Student: The target is a GLOBIN domain-containing protein.

Target sequence: MPTLNRLRIQQSFRDAKPLIGQKILRRACTLRNEFKIFLNNLNNELMDQLAMNIFRLLTDCVVNIDFPFKIASTSSAFGKIFAQLCIFGFRPDLFSVIADSMVTECVRNGGAHKRCETLIAWSQLMQFIFSNVRDGYYSEIRQQRRSSLPQQQLFLKQKHNLNTITTRGSL

Starting binder sequence: SSETPGERAARRKRLEKELKRIMPVRDKVNAELNRLHAEAERLEAAGKLEEAKKTRAKWDKLFPRKDKLNRKLLDILAQID

This is the structural model for those sequences.
């Protein structure tokens, strides 16, 4: 991705607040009823954690915009969360509406100035992010299939692991 | 605080020239940061942990220069926009 596009992303996200995670979830619900059904299966605590994890993912990706290996790592970890949410009705075809909602809300956060260039930049970044999100998701699904743990035990582990997802710190 | 259209155009042109001057310098520093990271990963995979530590220390020492150049670019963009 060109350096100017990376700078546009950093500029547009500078004033972002944790509320953007909730806006992204709300937008995804309005765009696709299947996502709304999935989200309604989460209790308020899990929904709030998911909204915060969306904000932390975006923040970590912007902070590390120049280090693709850091973006790939945090994006993959985000994808593994959704492998743990399959019991609530998550399916990977919902990744597209989450990605589209992230692009739209991040572009809106930057305001009207240079919106077309900002949209192009966020779209390029989001393709890379969700390529790694999907890789993390399917990697976790394959590991679950190789595990001898019952699905009920995996559900309990997934619930606890969701509480431990964090934005990566500096190296 | 009242800047004429001609003065605004001249300031914008000067800022765009500075942006074009700094961006290649920043890109070279960032490319070296990514090279050092890739080298450290190769050394770790080969079990050469002490060499990897030295390479990561070079990364840590270089990062502030990239950070400073990047902040300058963001400041210039804010003034252009």
């Amino acid at each position: 991705m060109p350096t100017l596009n990376r700078l546009r992303i950093q500029q547009s996200f500078r004033d972002a607040k944790p509320l953007i995670g909730q806006k992204i979830l709300r937008r995804a619900c309005t765009l696709r009823n299947e996502f709304k059904i999935f989200l309604n299966n989460l209790n308020n605590e899990l929904m709030d954690q998911l909204a915060m994890n969306i904000f932390r993912l975006l923040t970590d990706c912007v902070v590390n915009i120049d280090f693709p290996f850091k973006i790939a790592s945090t994006s993959s970890a985000f994808g593994k969360i959704f492998a743990q949410l399959c019991i609530f009705g998550f399916r990977p075809d919902l990744f597209s509406v989450i990605a589209d909602s992230m692009v739209t809300e991040c572009v809106r956060n930057g305001g009207a100035h240079k919106r077309c260039e900002t949209l192009i930049a966020w779209s390029q970044l989001m393709q890379f992010i969700f390529s790694n999100v999907r890789d993390g998701y399917y990697s976790e699904i394959r590991q679950q299939r190789r595990s001898s743990l019952p699905q009920q035990q995996l559900f309990l582990k997934q619930k606890h692991n969701l509480n431990t997802i964090t934005t990566r710190g500096s190296l | 605080s009242s800047e004429t259209p001609g003065e605004r155009a001249a300031r914008r042109k000067r800022l765009e020239k500075e942006l074009k001057r700094i961006m290649p310098v920043r890109d070279k520093v960032n490319a070296e940061l990514n090279r050092l990271h890739a080298e450290a990963e190769r050394l770790e995979a080969a079990g050469k942990l002490e060499e990897a530590k030295k390479t990561r220390a070079k990364w840590d020492k270089l990062f502030p220069r990239k950070d400073k150049l990047n902040r300058k670019l963001l400041d210039i963009l804010a003034q252009i926009d």

All structures and binding effects here are computed predictions, not measurements.

With glutamine in place of the binder's Glu18, is the mutant predicted to bind more poorly than its parent, the starting design?

Tutor: No, about equally well. Position 18 lies in the binder's first helix, and neither side chain makes lasting contact with the target, which probably explains why removing the charge matters little. The starting design remains the parent.

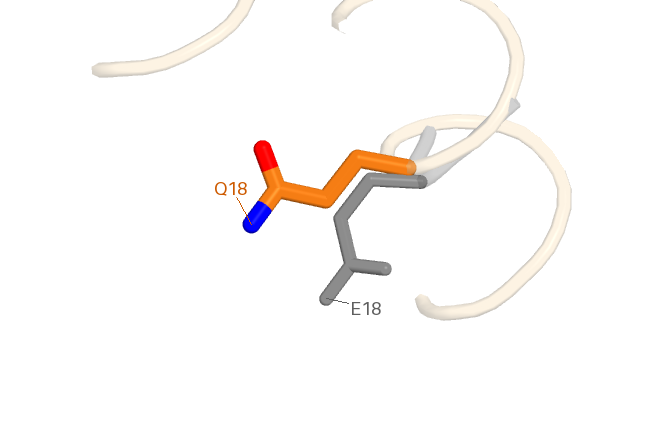
Glutamine in place of Glu18, with the old side chain gray and the new one orange; target residues, blue when drawn, are too distant to appear. These views use one predicted model apiece and draw its polar contacts as dashes; the description keeps to bonds found in a majority of the models.

Student: True or false: asparagine in place of Asp81 would boost predicted affinity.

Tutor: False; it drops sharply. At the binder's tail, Asp81 forms a salt bridge with the target's Arg8 and hydrogen bonds with its Gln11 and His113. Asparagine, similar in size but neutral, keeps only the hydrogen bond and packing with His113, suggesting that the charge matters. Binder Arg26 also stops touching target Thr3.

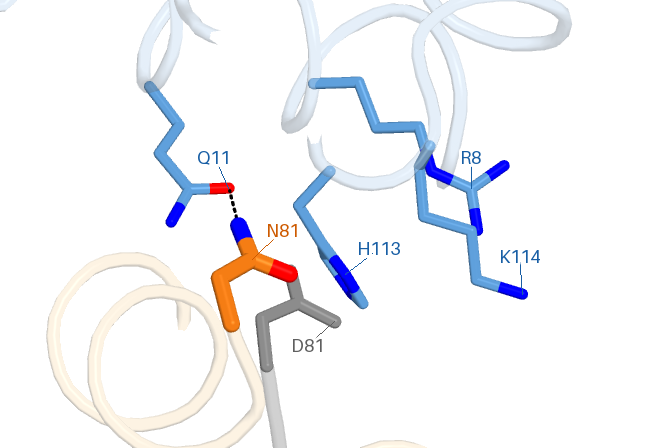
Asparagine in place of Asp81, with target Arg8, Gln11, His113 and Lys114.

Student: How does tyrosine in place of Asn30 change predicted affinity?

Tutor: It probably lowers it greatly. Asn30, in the binder's first helix, rests against target Asp66. An aromatic ring may be too bulky there, but the mutant cannot be placed reliably on the target, so that is a guess.

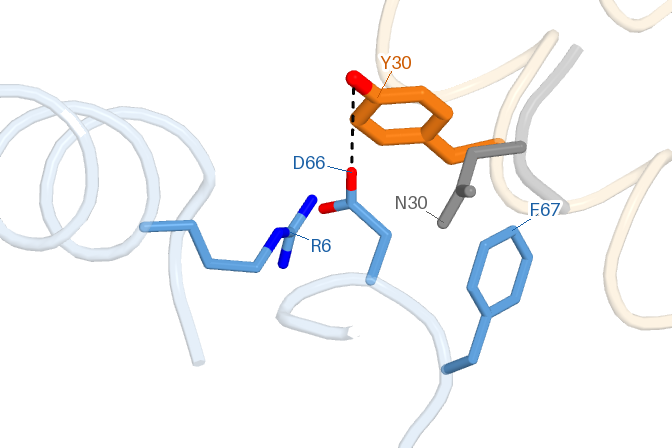
Tyrosine in place of Asn30, with target Arg6, Asp66 and Phe67.

Student: Give a verdict on lysine in place of Pro24: tighter, looser or the same?

Tutor: Much looser, by prediction. Neither residue keeps a hold on the target from this first-helix position. Elsewhere, binder Arg26 leaves target Thr3, while new contacts include a salt bridge from binder Asp27 to target Arg6. These shifts do not explain the loss.

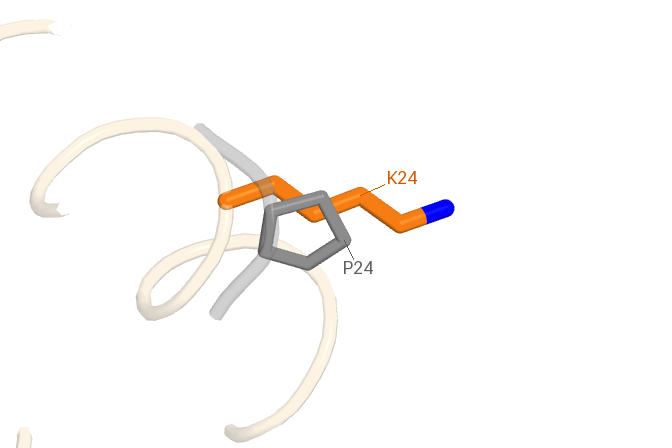
Lysine in place of Pro24, with no target residue near enough to draw.

Student: Is leucine in place of Asn70 expected to make a poorer binder than the parent?

Tutor: Yes, far poorer. Asn70, in the binder's second helix, hydrogen bonds to target Gln10. Leucine's side chain cannot do that, a plausible cause, although the mutant's binding arrangement is uncertain.

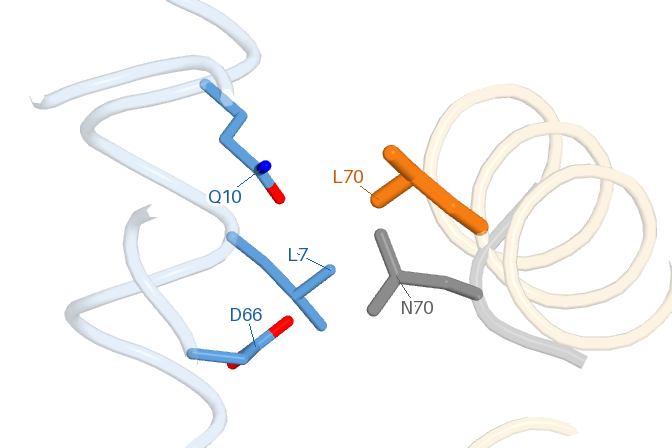
Leucine in place of Asn70, with target Leu7, Gln10 and Asp66.

Student: True or false: serine in place of Leu74 would raise computed affinity.

Tutor: False; it falls steeply. From the binder's second helix, Leu74 nestles against the target's Leu7 and Gln10. Small, polar serine only grazes them. The lost nonpolar packing apparently outweighs a new hydrogen bond between binder Arg26 and target Thr3.

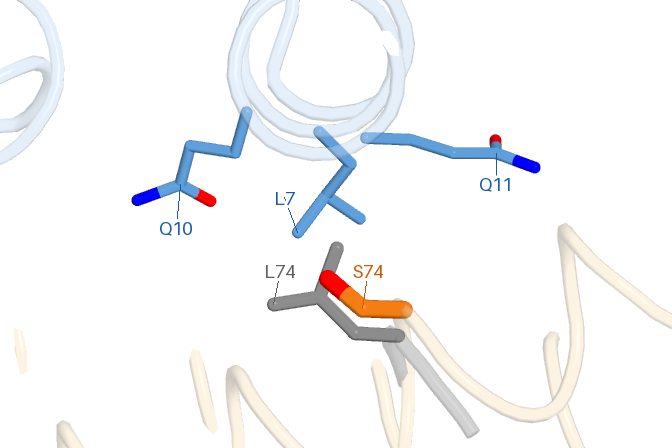
Serine in place of Leu74, with target Leu7, Gln10 and Gln11.

Student: What does isoleucine in place of Asp81 do to modelled affinity?

Tutor: It probably lowers it a great deal. No dependable bound structure emerges, but a hydrocarbon side chain cannot reproduce aspartate's polar links to target Arg8, Gln11 and His113. Like asparagine, it also lacks the negative charge.

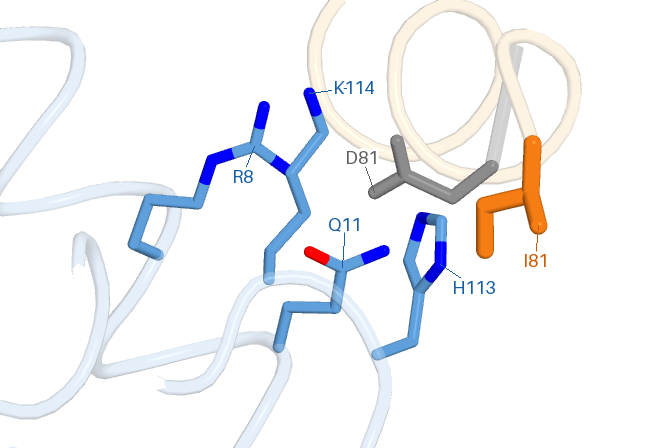
Isoleucine in place of Asp81, overlaid on the parent's pose, with target Arg8, Gln11, His113 and Lys114.

Student: And phenylalanine in place of Asn70: tighter, looser or the same?

Tutor: The prediction is much looser, with the mutant's placement unresolved. Both leucine and phenylalanine give up the hydrogen bond to target Gln10, so this position seems to need a polar group more than extra nonpolar surface.

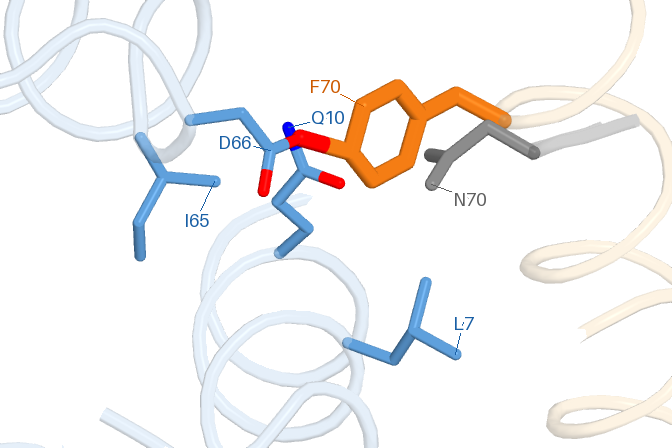
Phenylalanine in place of Asn70, with target Leu7, Gln10, Ile65 and Asp66.

Student: Does glutamine in place of Asp81 give a poorer predicted binder than the parent?

Tutor: Yes, though the loss is milder than with asparagine or isoleucine. Glutamine still leans on target His113 but loses aspartate's salt bridge and hydrogen bonds. Gains elsewhere, including a salt bridge from binder Asp27 to target Arg6, apparently fall short. All these neutral replacements point to a preference for aspartate's charge.

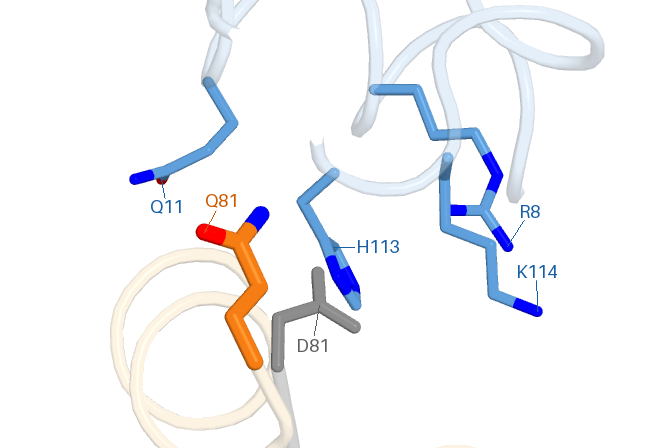
Glutamine in place of Asp81, with target Arg8, Gln11, His113 and Lys114.

Student: True or false: glycine in place of Met23 would improve predicted affinity.

Tutor: False; it goes far down. Met23, in the binder's first helix, lies against target Thr3. Glycine removes that side chain and tends to destabilize helices. Either could matter, but the mutant's modelled complex is too uncertain to tell.

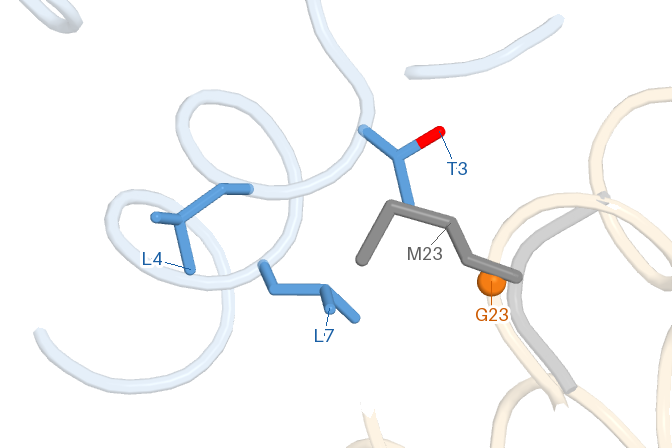
Glycine in place of Met23, with target Thr3, Leu4 and Leu7.

Student: How does leucine in place of the binder's Lys66 affect expected affinity?

Tutor: It probably lowers it. This second-helix lysine forms a salt bridge with target Asp66 and touches target Phe67. Leucine touches both but offers the aspartate no polar partner, which may be the cost. The binder's Asn70 also switches its hydrogen bond from target Gln10 to Asp66, and binder Asn30 gains hydrogen bonds.

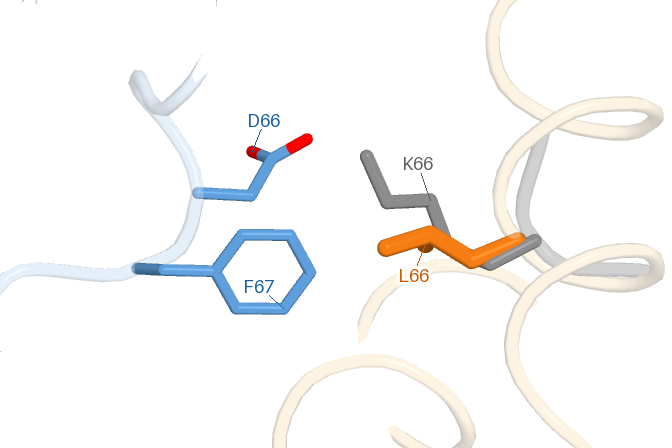
Leucine in place of Lys66, with target Asp66 and Phe67.

Student: What is the verdict on isoleucine in place of Leu33: tighter, looser or the same?

Tutor: Much looser, as computed. Leu33, in the binder's first helix, sits against target Phe67. Isoleucine is similarly nonpolar but branches nearer the backbone, which might spoil the fit or the helix. Without a trustworthy bound structure, the cause stays open.

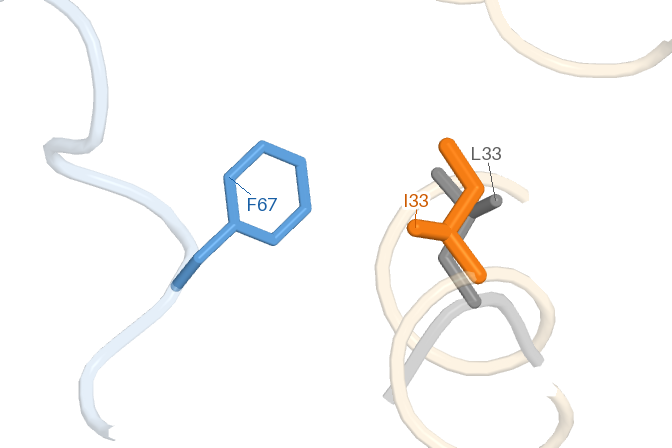
Isoleucine in place of Leu33, with target Phe67.

Student: Is the mutant with leucine in place of Trp59 predicted to bind more weakly than the parent?

Tutor: Yes, far more weakly. Tryptophan's broad ring reaches from the binder's second helix to target Phe67, whereas leucine makes no persistent contact. New contacts elsewhere, such as a hydrogen bond from binder Asn30 to target Asp66, seem unable to replace that aromatic packing.

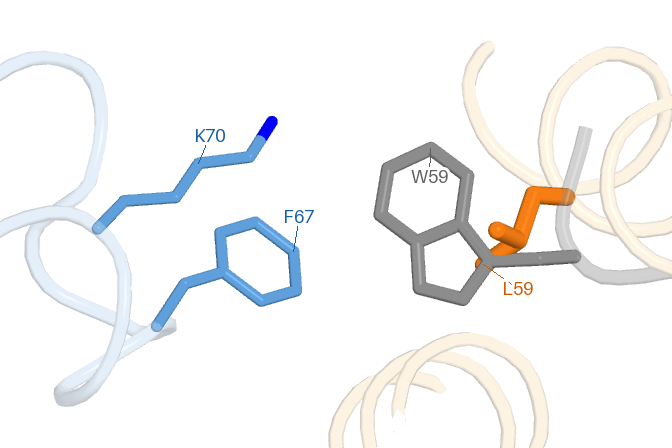
Leucine in place of Trp59, with target Phe67 and Lys70.

Student: True or false: tryptophan in place of Asn34 would increase modelled affinity.

Tutor: False; it decreases heavily. Asn34, in the binder's first helix, hydrogen bonds to the backbone of target Asp66. Reaching a backbone takes a close approach that tryptophan may obstruct, though where this mutant would sit is unclear.

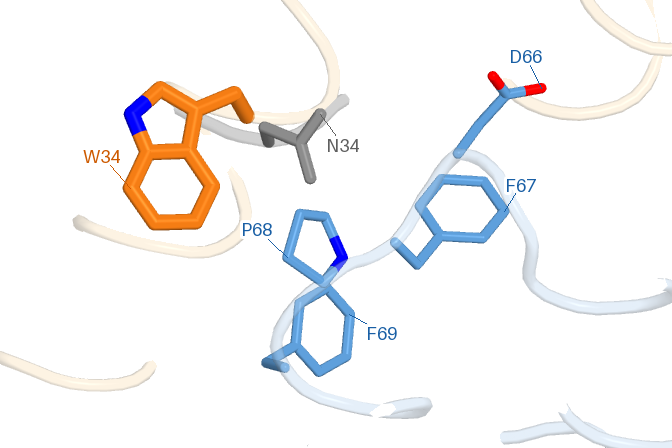
Tryptophan in place of Asn34, overlaid on the parent's pose, with target Asp66, Phe67, Pro68 and Phe69.

Student: How does histidine in place of the binder's Lys66 change predicted affinity?

Tutor: It probably raises it greatly. The salt bridge to target Asp66 gives way to a hydrogen bond, and the ring packs against both that aspartate and target Phe67, while binder Asn30 loses its packing on Asp66. Leucine touches the same residues yet fares worse, so histidine's advantage may be combining packing with a polar bond. This mutant becomes the parent.

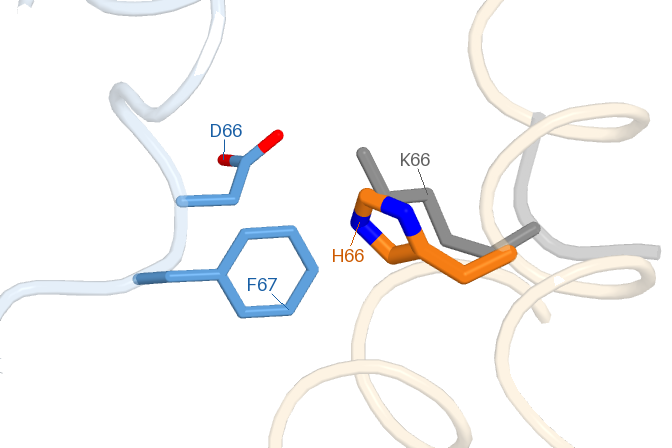
Histidine in place of Lys66, with target Asp66 and Phe67.

Student: On that parent, give a verdict on lysine in place of Arg26: tighter, looser or the same?

Tutor: Tighter, by prediction. Both residues, in the binder's first helix, touch target Thr3, form a salt bridge with target Asp66 and sit near the like charge of target Arg6, so their own contacts do not explain the gain. It may come from neighbours: binder Met23 now reaches target Leu4, and binder Asn30 regains its packing on Asp66 and hydrogen bonds to its backbone. Lysine is kept.

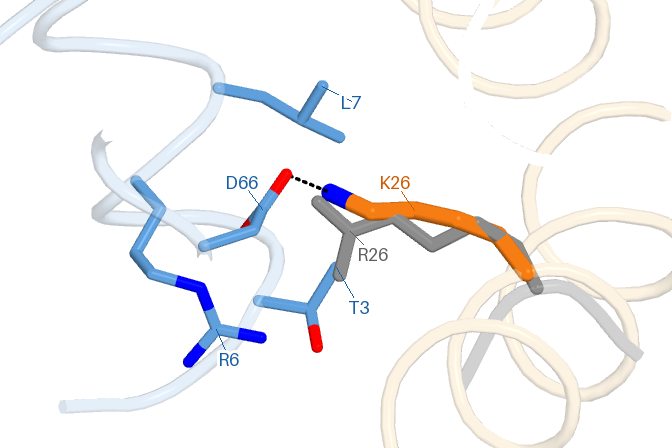
Lysine in place of Arg26, with target Thr3, Arg6, Leu7 and Asp66.

Student: Which design is best overall?

Tutor: The one with histidine in place of Lys66 and lysine in place of Arg26. It is predicted to bind far better than the starting design, with a confidently modelled interface.

Its sequence: SSETPGERAARRKRLEKELKRIMPVKDKVNAELNRLHAEAERLEAAGKLEEAKKTRAKWDKLFPRHDKLNRKLLDILAQID

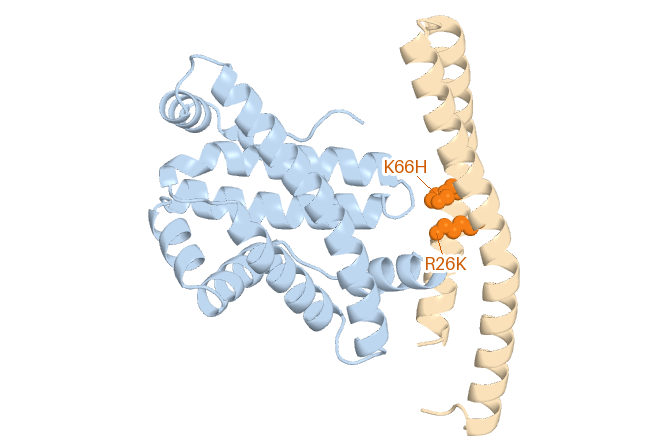
The final complex, with the target pale blue, the binder pale orange and the binder's substituted Lys26 and His66 as orange spheres.

Student: What does this target want from a binder?

Tutor: The predictions favor well-fitted nonpolar side chains over two patches. The binder's Leu33, Trp59 and Phe63 gather around target Phe67, while its Met23, Leu73, Leu74 and Leu77 cover the target helix bearing Thr3, Leu4 and Leu7. For Phe63, Leu73 and Leu77, the evidence is modelled contact alone.

They also favor polar partners around target Asp66: histidine at binder position 66, lysine at 26 and compact asparagines at 30 and 34. Binder Asn70 suits target Gln10. Binder Asp81 suits target Gln11 and His113, although its salt bridge to Arg8 is absent from the final model.

The predictions argue against shrinking the binder's Met23, Trp59 or Leu74, changing the branching at Leu33, putting large rings at 30 or 34, making 66 or 70 purely nonpolar, or neutralizing Asp81. They also favor proline over lysine at 24, even though it has no lasting contact with the target.